Side-chain replacements in a nanobody against PqqA binding protein

The target was PqqA binding protein from Pseudomonadota: MNGPSLATTVVPRVGAGFRLQWEPAQDAHVLLYPEGMVKLNPSAGEIMKRCDGERSLGAIVNELETVFNAQGLHGDVEAFVRMAGQQRWLQWD

The starting nanobody, numbered sequentially along its chain, was: EVQLVESGGGLVQPGGSLRLSCAASGFIFLLDPMSWVRQAPGKGLEWVATISGSGSTTDYVDSVKGRFTISRDNAKKSLYLQMNSLRAEDTAVYYCARESVTLDGFDYRGQGTLVTVSS

Modelled complex:
């Protein structure tokens, strides 16, 4: 809840040095990097797979709300995107 | 920020019932598995139950099977634990918990709610 909000127009993409991949054996998305990998929980996977450098934060939120028949996801998605930026999993200009 | 707030604990006689609630915010609640864990006085944390994001799959520690029911209301971003046939050994602080984003043991949990089962 603390800290500045992200503009809905930011366009996140998977950060340099990471590669997002669906792993069928794990039934999960994983984030690959030279020293290893990180297995993502379901919400992280659904957000990260939409962070393609083309979709804005607002578009990602709208898509998630539509696909999962939900409302009010903006704060939740923004919180994840900020944390992922701090971890360098995501970046944006 | 992830926030989890537990409520519904109290003092109850053996054989009684309580329903615990957990209000969640700061993440896409409907997608993530949620758990109840508990800590009896002077003991470590014990996993109690887990429910899938959709609510379709549940799992319980053997000692509570048939007595406790985990459920969720995704529209209200709420997690529940119905506890029936309570026993003295169920006395504990109960915490609502989320699996970490990286599945590496990061659990978000609240301050807990105390359940005391005593004659």
């Amino acid at each position: 809840m603390n800290g500045p909000s992200l503009a809905t127009t930011v366009v996140p993409r998977v950060g340099a040095g990471f590669r997002l991949q669906w792993e069928p054996a794990q039934d999960a998305h994983v984030l690959l990097y030279p020293e290893g990998m990180v297995k993502l929980n379901p919400s992280a996977g659904e957000i990260m797979k939409r962070c393609d450098g083309e979709r804005s934060l607002g578009a990602i939120v709208n898509e998630l709300e539509t696909v999962f028949n939900a409302q009010g996801l903006h704060g939740d998605v923004e919180a994840f995107v900020r944390m992922a930026g701090q971890q360098r999993w995501l970046q944006w200009d | 920020e992830v926030q989890l707030v537990e409520s519904g604990g109290g003092l109850v006689q053996p054989g009684g019932s309580l329903r615990l609630s957990c209000a969640a915010s700061g993440f896409i609640f409907l997608l993530d598995p949620m758990s109840w864990v508990r800590q009896a006085p002077g003991k470590g944390l014990e996993w109690v139950a887990t429910i899938s994001g959709s609510g379709s799959t549940t799992d319980y520690v053997d000692s509570v099977k048939g007595r406790f029911t985990i459920s969720r209301d995704n529209a209200k971003k709420s997690l529940y634990l119905q506890m029936n046939s309570l026993r003295a050994e169920d006395t504990a602080v109960y915490y609502c918990a989320r699996e970490s984003v990286t599945l590496d043991g990061f659990d978000y949990r609240g301050q807990g709610t105390l359940v005391t089962v005593s004659s």

All structures and binding outcomes described here were computed predictions, not measurements.

The first variant combined G26Y in CDR1 with R98S and V101S in CDR3, and scored far below the starting sequence. The backbone of G26 had hydrogen-bonded to target D76, while R98 had no consistent partner. V101 had formed a backbone hydrogen bond with target N41 and rested against target M83 and W89. Serine may have been too small and polar for that surface, but the variant could not be placed reliably, so the cause was uncertain.

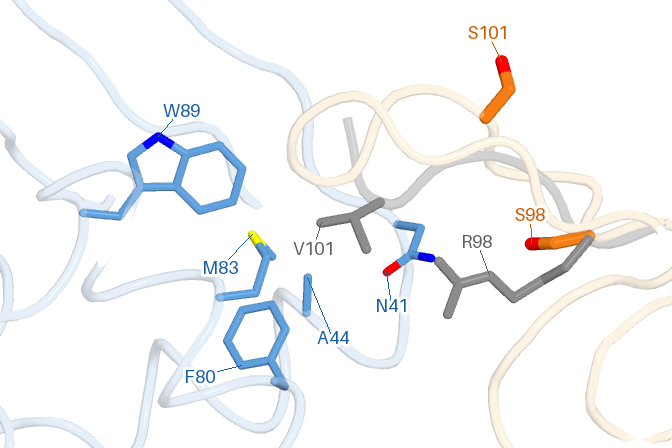
V101S and R98S overlaid on the earlier pose, with old side chains in gray, new ones in orange, and target N41, M83 and W89 in blue. Throughout, dashed lines are the polar contacts of just the one model drawn; some don't hold up in repeat predictions, and the text doesn't count them.

The starting design remained the parent sequence, and the CDR1 pair I28L and L31Q scored below it. I28 had touched target I47 and V77, and L31 had lain against target S43, E46 and F68. No dependable arrangement emerged for the variant. Shifting the branch at position 28 or bringing an amide near the target's aromatic ring could have disturbed this packing.

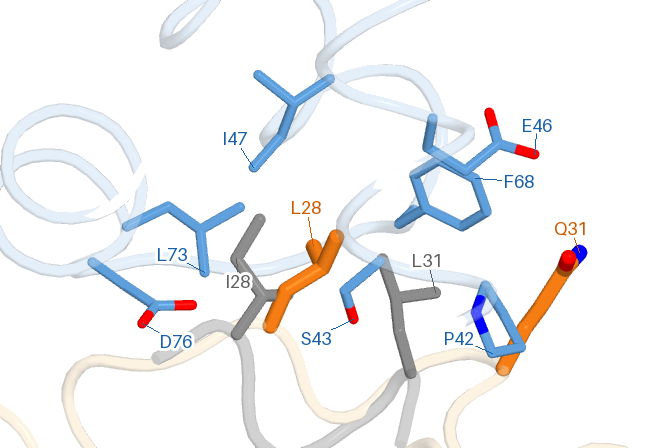
I28L and L31Q near target S43, E46, I47 and F68.

With F27K, L31T and T102I, the design scored far below the parent sequence, and its position on the target was unresolved. F27 had bonded to target D76 through its backbone, which lysine could in principle also do. Threonine at 31 shortened the reach toward target F68, and isoleucine at 102 removed a hydroxyl and added bulk beside target V38 and W89. Any of these might have contributed.

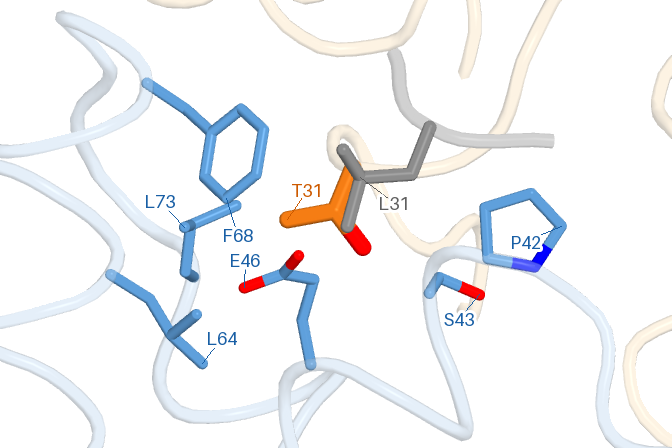
L31T beside target S43, E46 and F68.

A variant carrying I28V and L103G scored above the parent sequence and took its place. Where I28 had met target I47 and V77, the smaller valine leaned on target D76. L103 had covered target K39, L40 and N41, whereas glycine only grazed K39, and binder E99 gained contact with target N41. Glycine's flexibility may have let CDR3 settle differently, although neither replacement was tested alone.

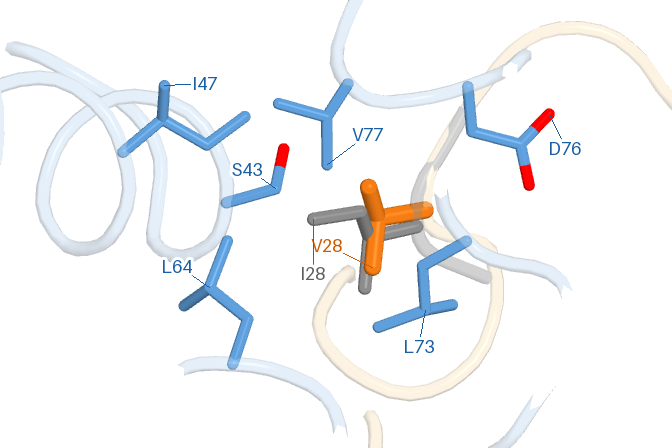
I28V among target I47, D76 and V77.

Next, D32V and V101L together scored far below the new parent sequence. In CDR1, D32 had hydrogen-bonded to target N41 and to both the side chain and backbone of target S43. A valine side chain cannot make such bonds, a plausible reason why no convincing complex was predicted. Leucine at 101 kept the hydrophobic character facing target M83 and W89, but its extra length may also have interfered.

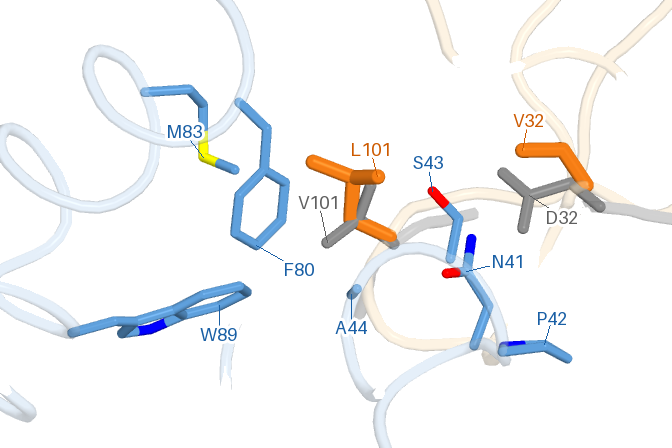
V101L and D32V with target N41, S43, M83 and W89.

The single CDR3 replacement S100D scored about level with the parent sequence and was not kept. Serine had only brushed target N41, while aspartate hydrogen-bonded to it through the binder's backbone. That bond did not involve the new carboxylate, which may explain why the charge made little difference.

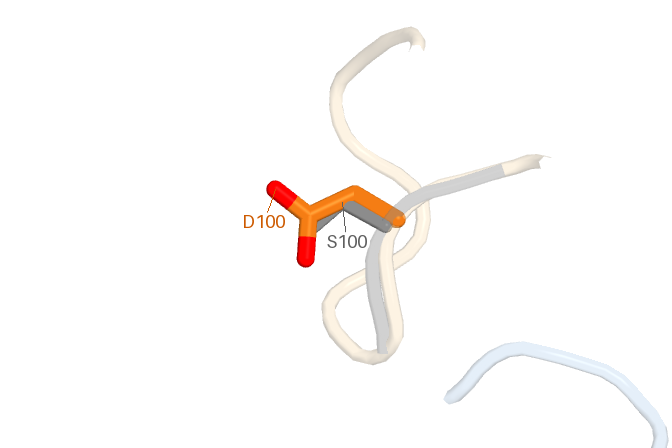
S100D, with no target residue near enough to be drawn.

The CDR1 combination V28K, L30V and L31F scored far below the parent sequence. V28 had contacted target D76, and both leucines had lain against target F68. Lysine might seem a natural partner for aspartate, and phenylalanine for another ring, yet the variant had no trustworthy placement. The larger side chains may have crowded the loop, or valine at 30 may have fallen short of its partner.

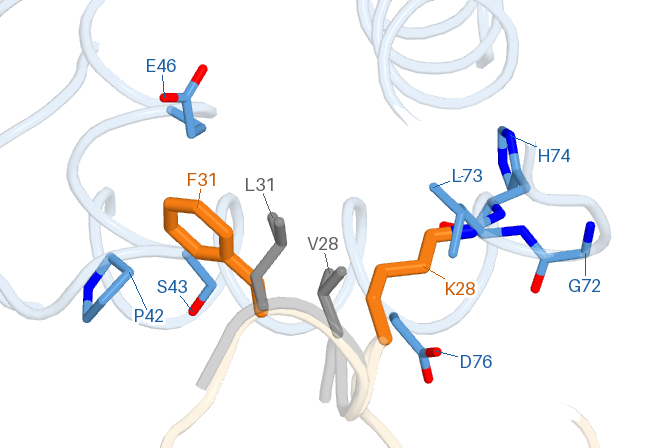
L31F and V28K overlaid on the earlier pose, near target S43, E46, L73 and D76.

In CDR3, S100T, V101I and G103D also scored far below the parent sequence, leaving the binding geometry uncertain. S100 and G103 had made only glancing contact with target N41 and K39, respectively. Isoleucine enlarged the side chain facing target M83 and W89, while aspartate restricted a flexible stretch of backbone. Either effect might have outweighed any attraction to the target's lysine.

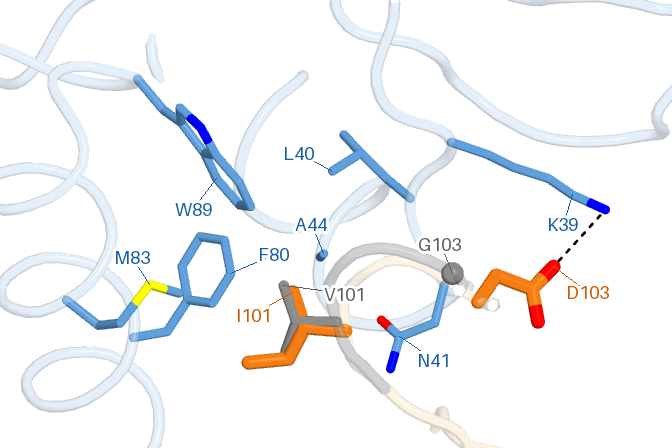
V101I and G103D beside target K39, N41, M83 and W89.

Introducing L31W, V101Q and T102E gave a design that scored far below the parent sequence. A bulky ring replaced the leucine beside target F68, and an amide and a charge replaced the residues resting on target W89. New contacts could not be assigned, but burying polar groups against a largely nonpolar surface would be expected to weaken binding.

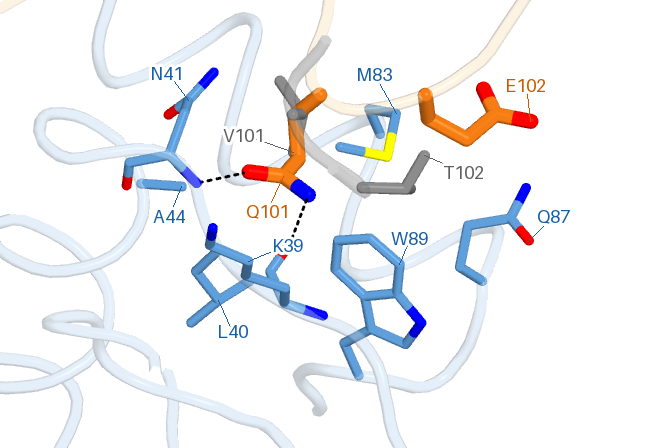
V101Q and T102E near target N41, M83 and W89.

The variant with L30Y, L31H and T102E likewise scored far below the parent sequence and lacked a credible docked position. Rings replaced both leucines that had met target F68, and glutamate again replaced the threonine beside target V38 and W89. Poor fit in CDR1 and an unsatisfied charge in CDR3 were both possible explanations.

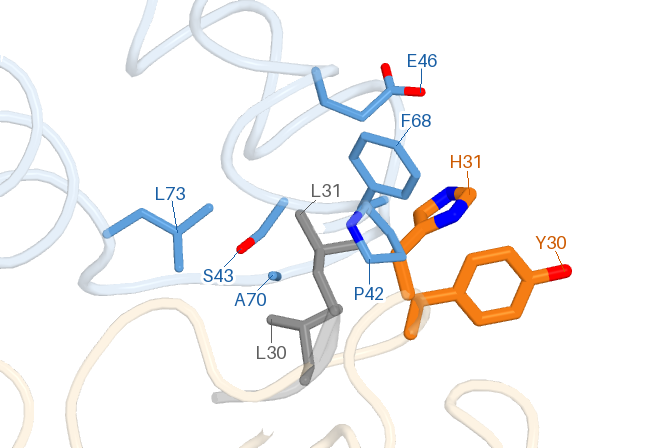
L31H and L30Y around target E46, F68 and L73.

Together, G26M, L30I and S100N scored far below the parent sequence. G26 had lightly touched target D76 and A79, L30 had contacted target F68, and S100 had skimmed target N41. These modest contacts did not explain so large a drop, and the variant's own were undetermined. Losing glycine's backbone freedom or changing the branching at 30 may have reshaped CDR1.

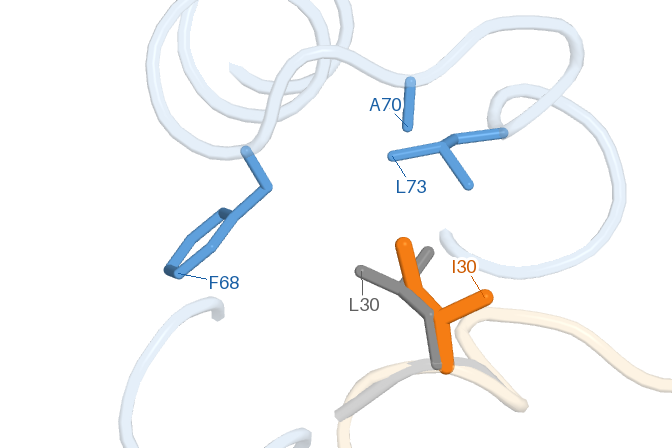
L30I overlaid on the earlier pose, beside target F68, A70 and L73.

A variant bearing V28I, L31M and S100E scored roughly on a par with the parent sequence, which was retained. Isoleucine recovered contact with target I47 and V77 while keeping D76. Methionine preserved the leucine's partners and also reached target L64, and glutamate, like serine, scarcely met target N41. Flexible hydrophobic length seemed acceptable at 31, but the broader contact brought no clear advantage.

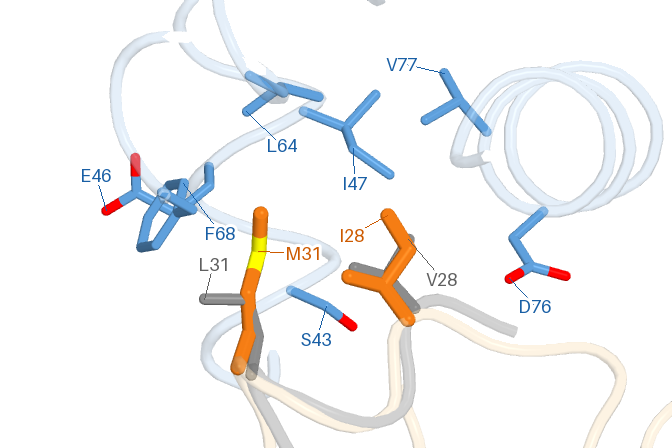
L31M and V28I with target I47, L64, F68, D76 and V77.

The set L31F, D32E and V101F scored far below the parent sequence, with no well-defined complex. Glutamate retained the charge of D32, but its longer chain may have misaligned the hydrogen bonds to target N41 and S43. The phenylalanines may also have been too large for the spaces that L31 had occupied by target F68 and V101 by target M83 and W89.

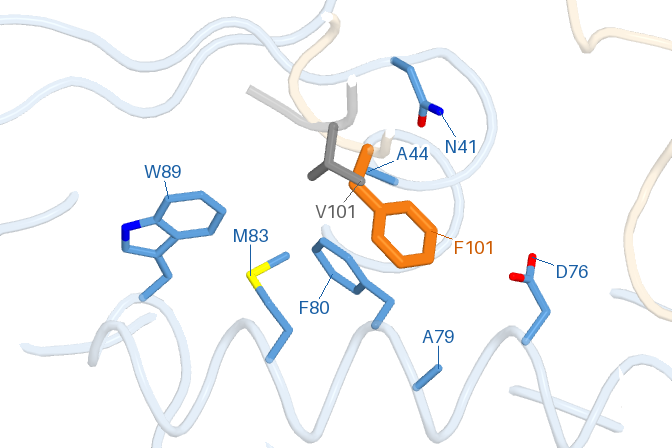
V101F among target N41, F80, M83 and W89.

On its own, the CDR3 replacement E99Q scored far above the parent sequence and was carried forward. Glutamine kept the same packing and backbone hydrogen bond with target N41. The visible gain lay farther along the loop, where binder D104 now met target K39 and formed a salt bridge. Removing a negative charge at nearly constant size may have favored a loop conformation that allowed this pairing.

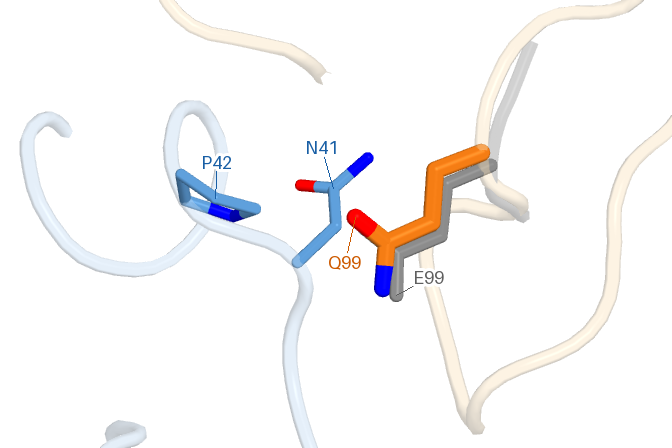
E99Q next to target N41 and P42.

Against this parent sequence, G26N with S100R scored far below. Asparagine kept a faint contact with target D76 but not A79, and arginine preserved the backbone hydrogen bond that S100 now made to target N41. Elsewhere, binder L30, D32 and Q99 lost their packing against target F68, S43 and N41, respectively. One or both replacements had probably shifted how the loops sat.

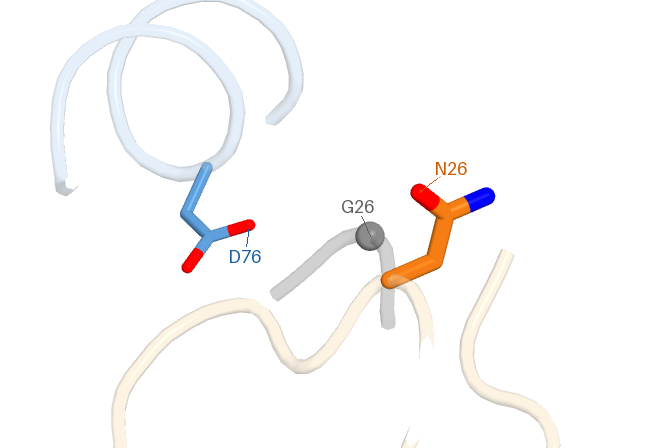
G26N beside target D76.

The combination L31I, S100A and F106L scored above the parent sequence and was adopted. Isoleucine retained contact with target S43, E46 and F68 and added P42. Alanine kept the backbone bond to target N41, and CDR3 position 106 had no lasting target contact before or after. A closer fit at 31 was plausible, but indirect effects from the other replacements could not be excluded.

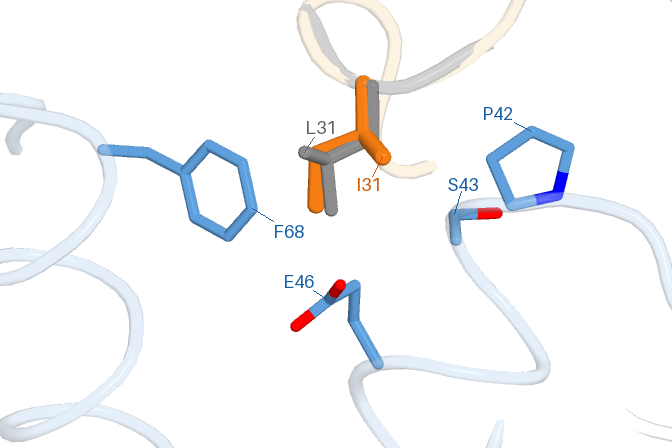
L31I against target P42, S43, E46 and F68.

The best design overall carried I28V, L31I, E99Q, S100A, L103G and F106L. It scored far above the start, and its interface was predicted with confidence.

Its sequence was: EVQLVESGGGLVQPGGSLRLSCAASGFVFLIDPMSWVRQAPGKGLEWVATISGSGSTTDYVDSVKGRFTISRDNAKKSLYLQMNSLRAEDTAVYYCARQAVTGDGLDYRGQGTLVTVSS

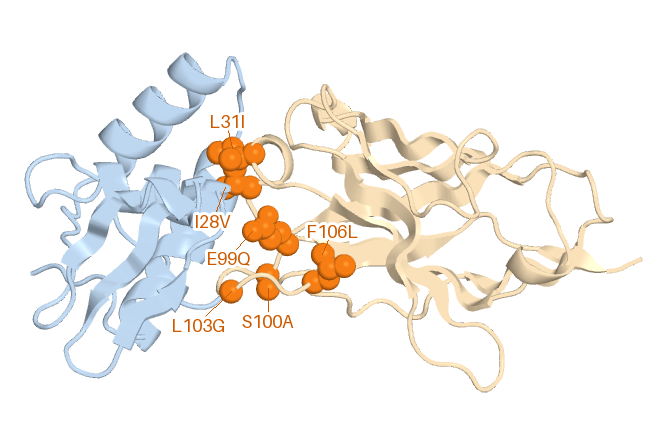
The whole final complex, with the target in pale blue, the binder in pale orange and side chains that differ from the start as orange spheres.

In CDR1, the predictions favored moderately sized aliphatic side chains: valine or isoleucine at 28 near target D76 and V77, leucine at 30 against target F68, and isoleucine, leucine or methionine at 31. Aspartate at 32 supplied hydrogen bonds to target N41 and S43, and P33 rested on target P42. The backbone of binder F27 and a salt bridge from framework K77 engaged target D76.

In CDR3, they favored neutral glutamine at 99, the only gain traced to a single replacement, followed by compact residues whose backbones could approach the target. A100 and V101 bonded to target N41, V101 and T102 covered target W89, and G103 and D104 paired with target K39. The predictions argued against aromatic or polar residues at 31 and against replacing G26, L30, D32, V101 or T102, although each of these cautions came from variants with several changes.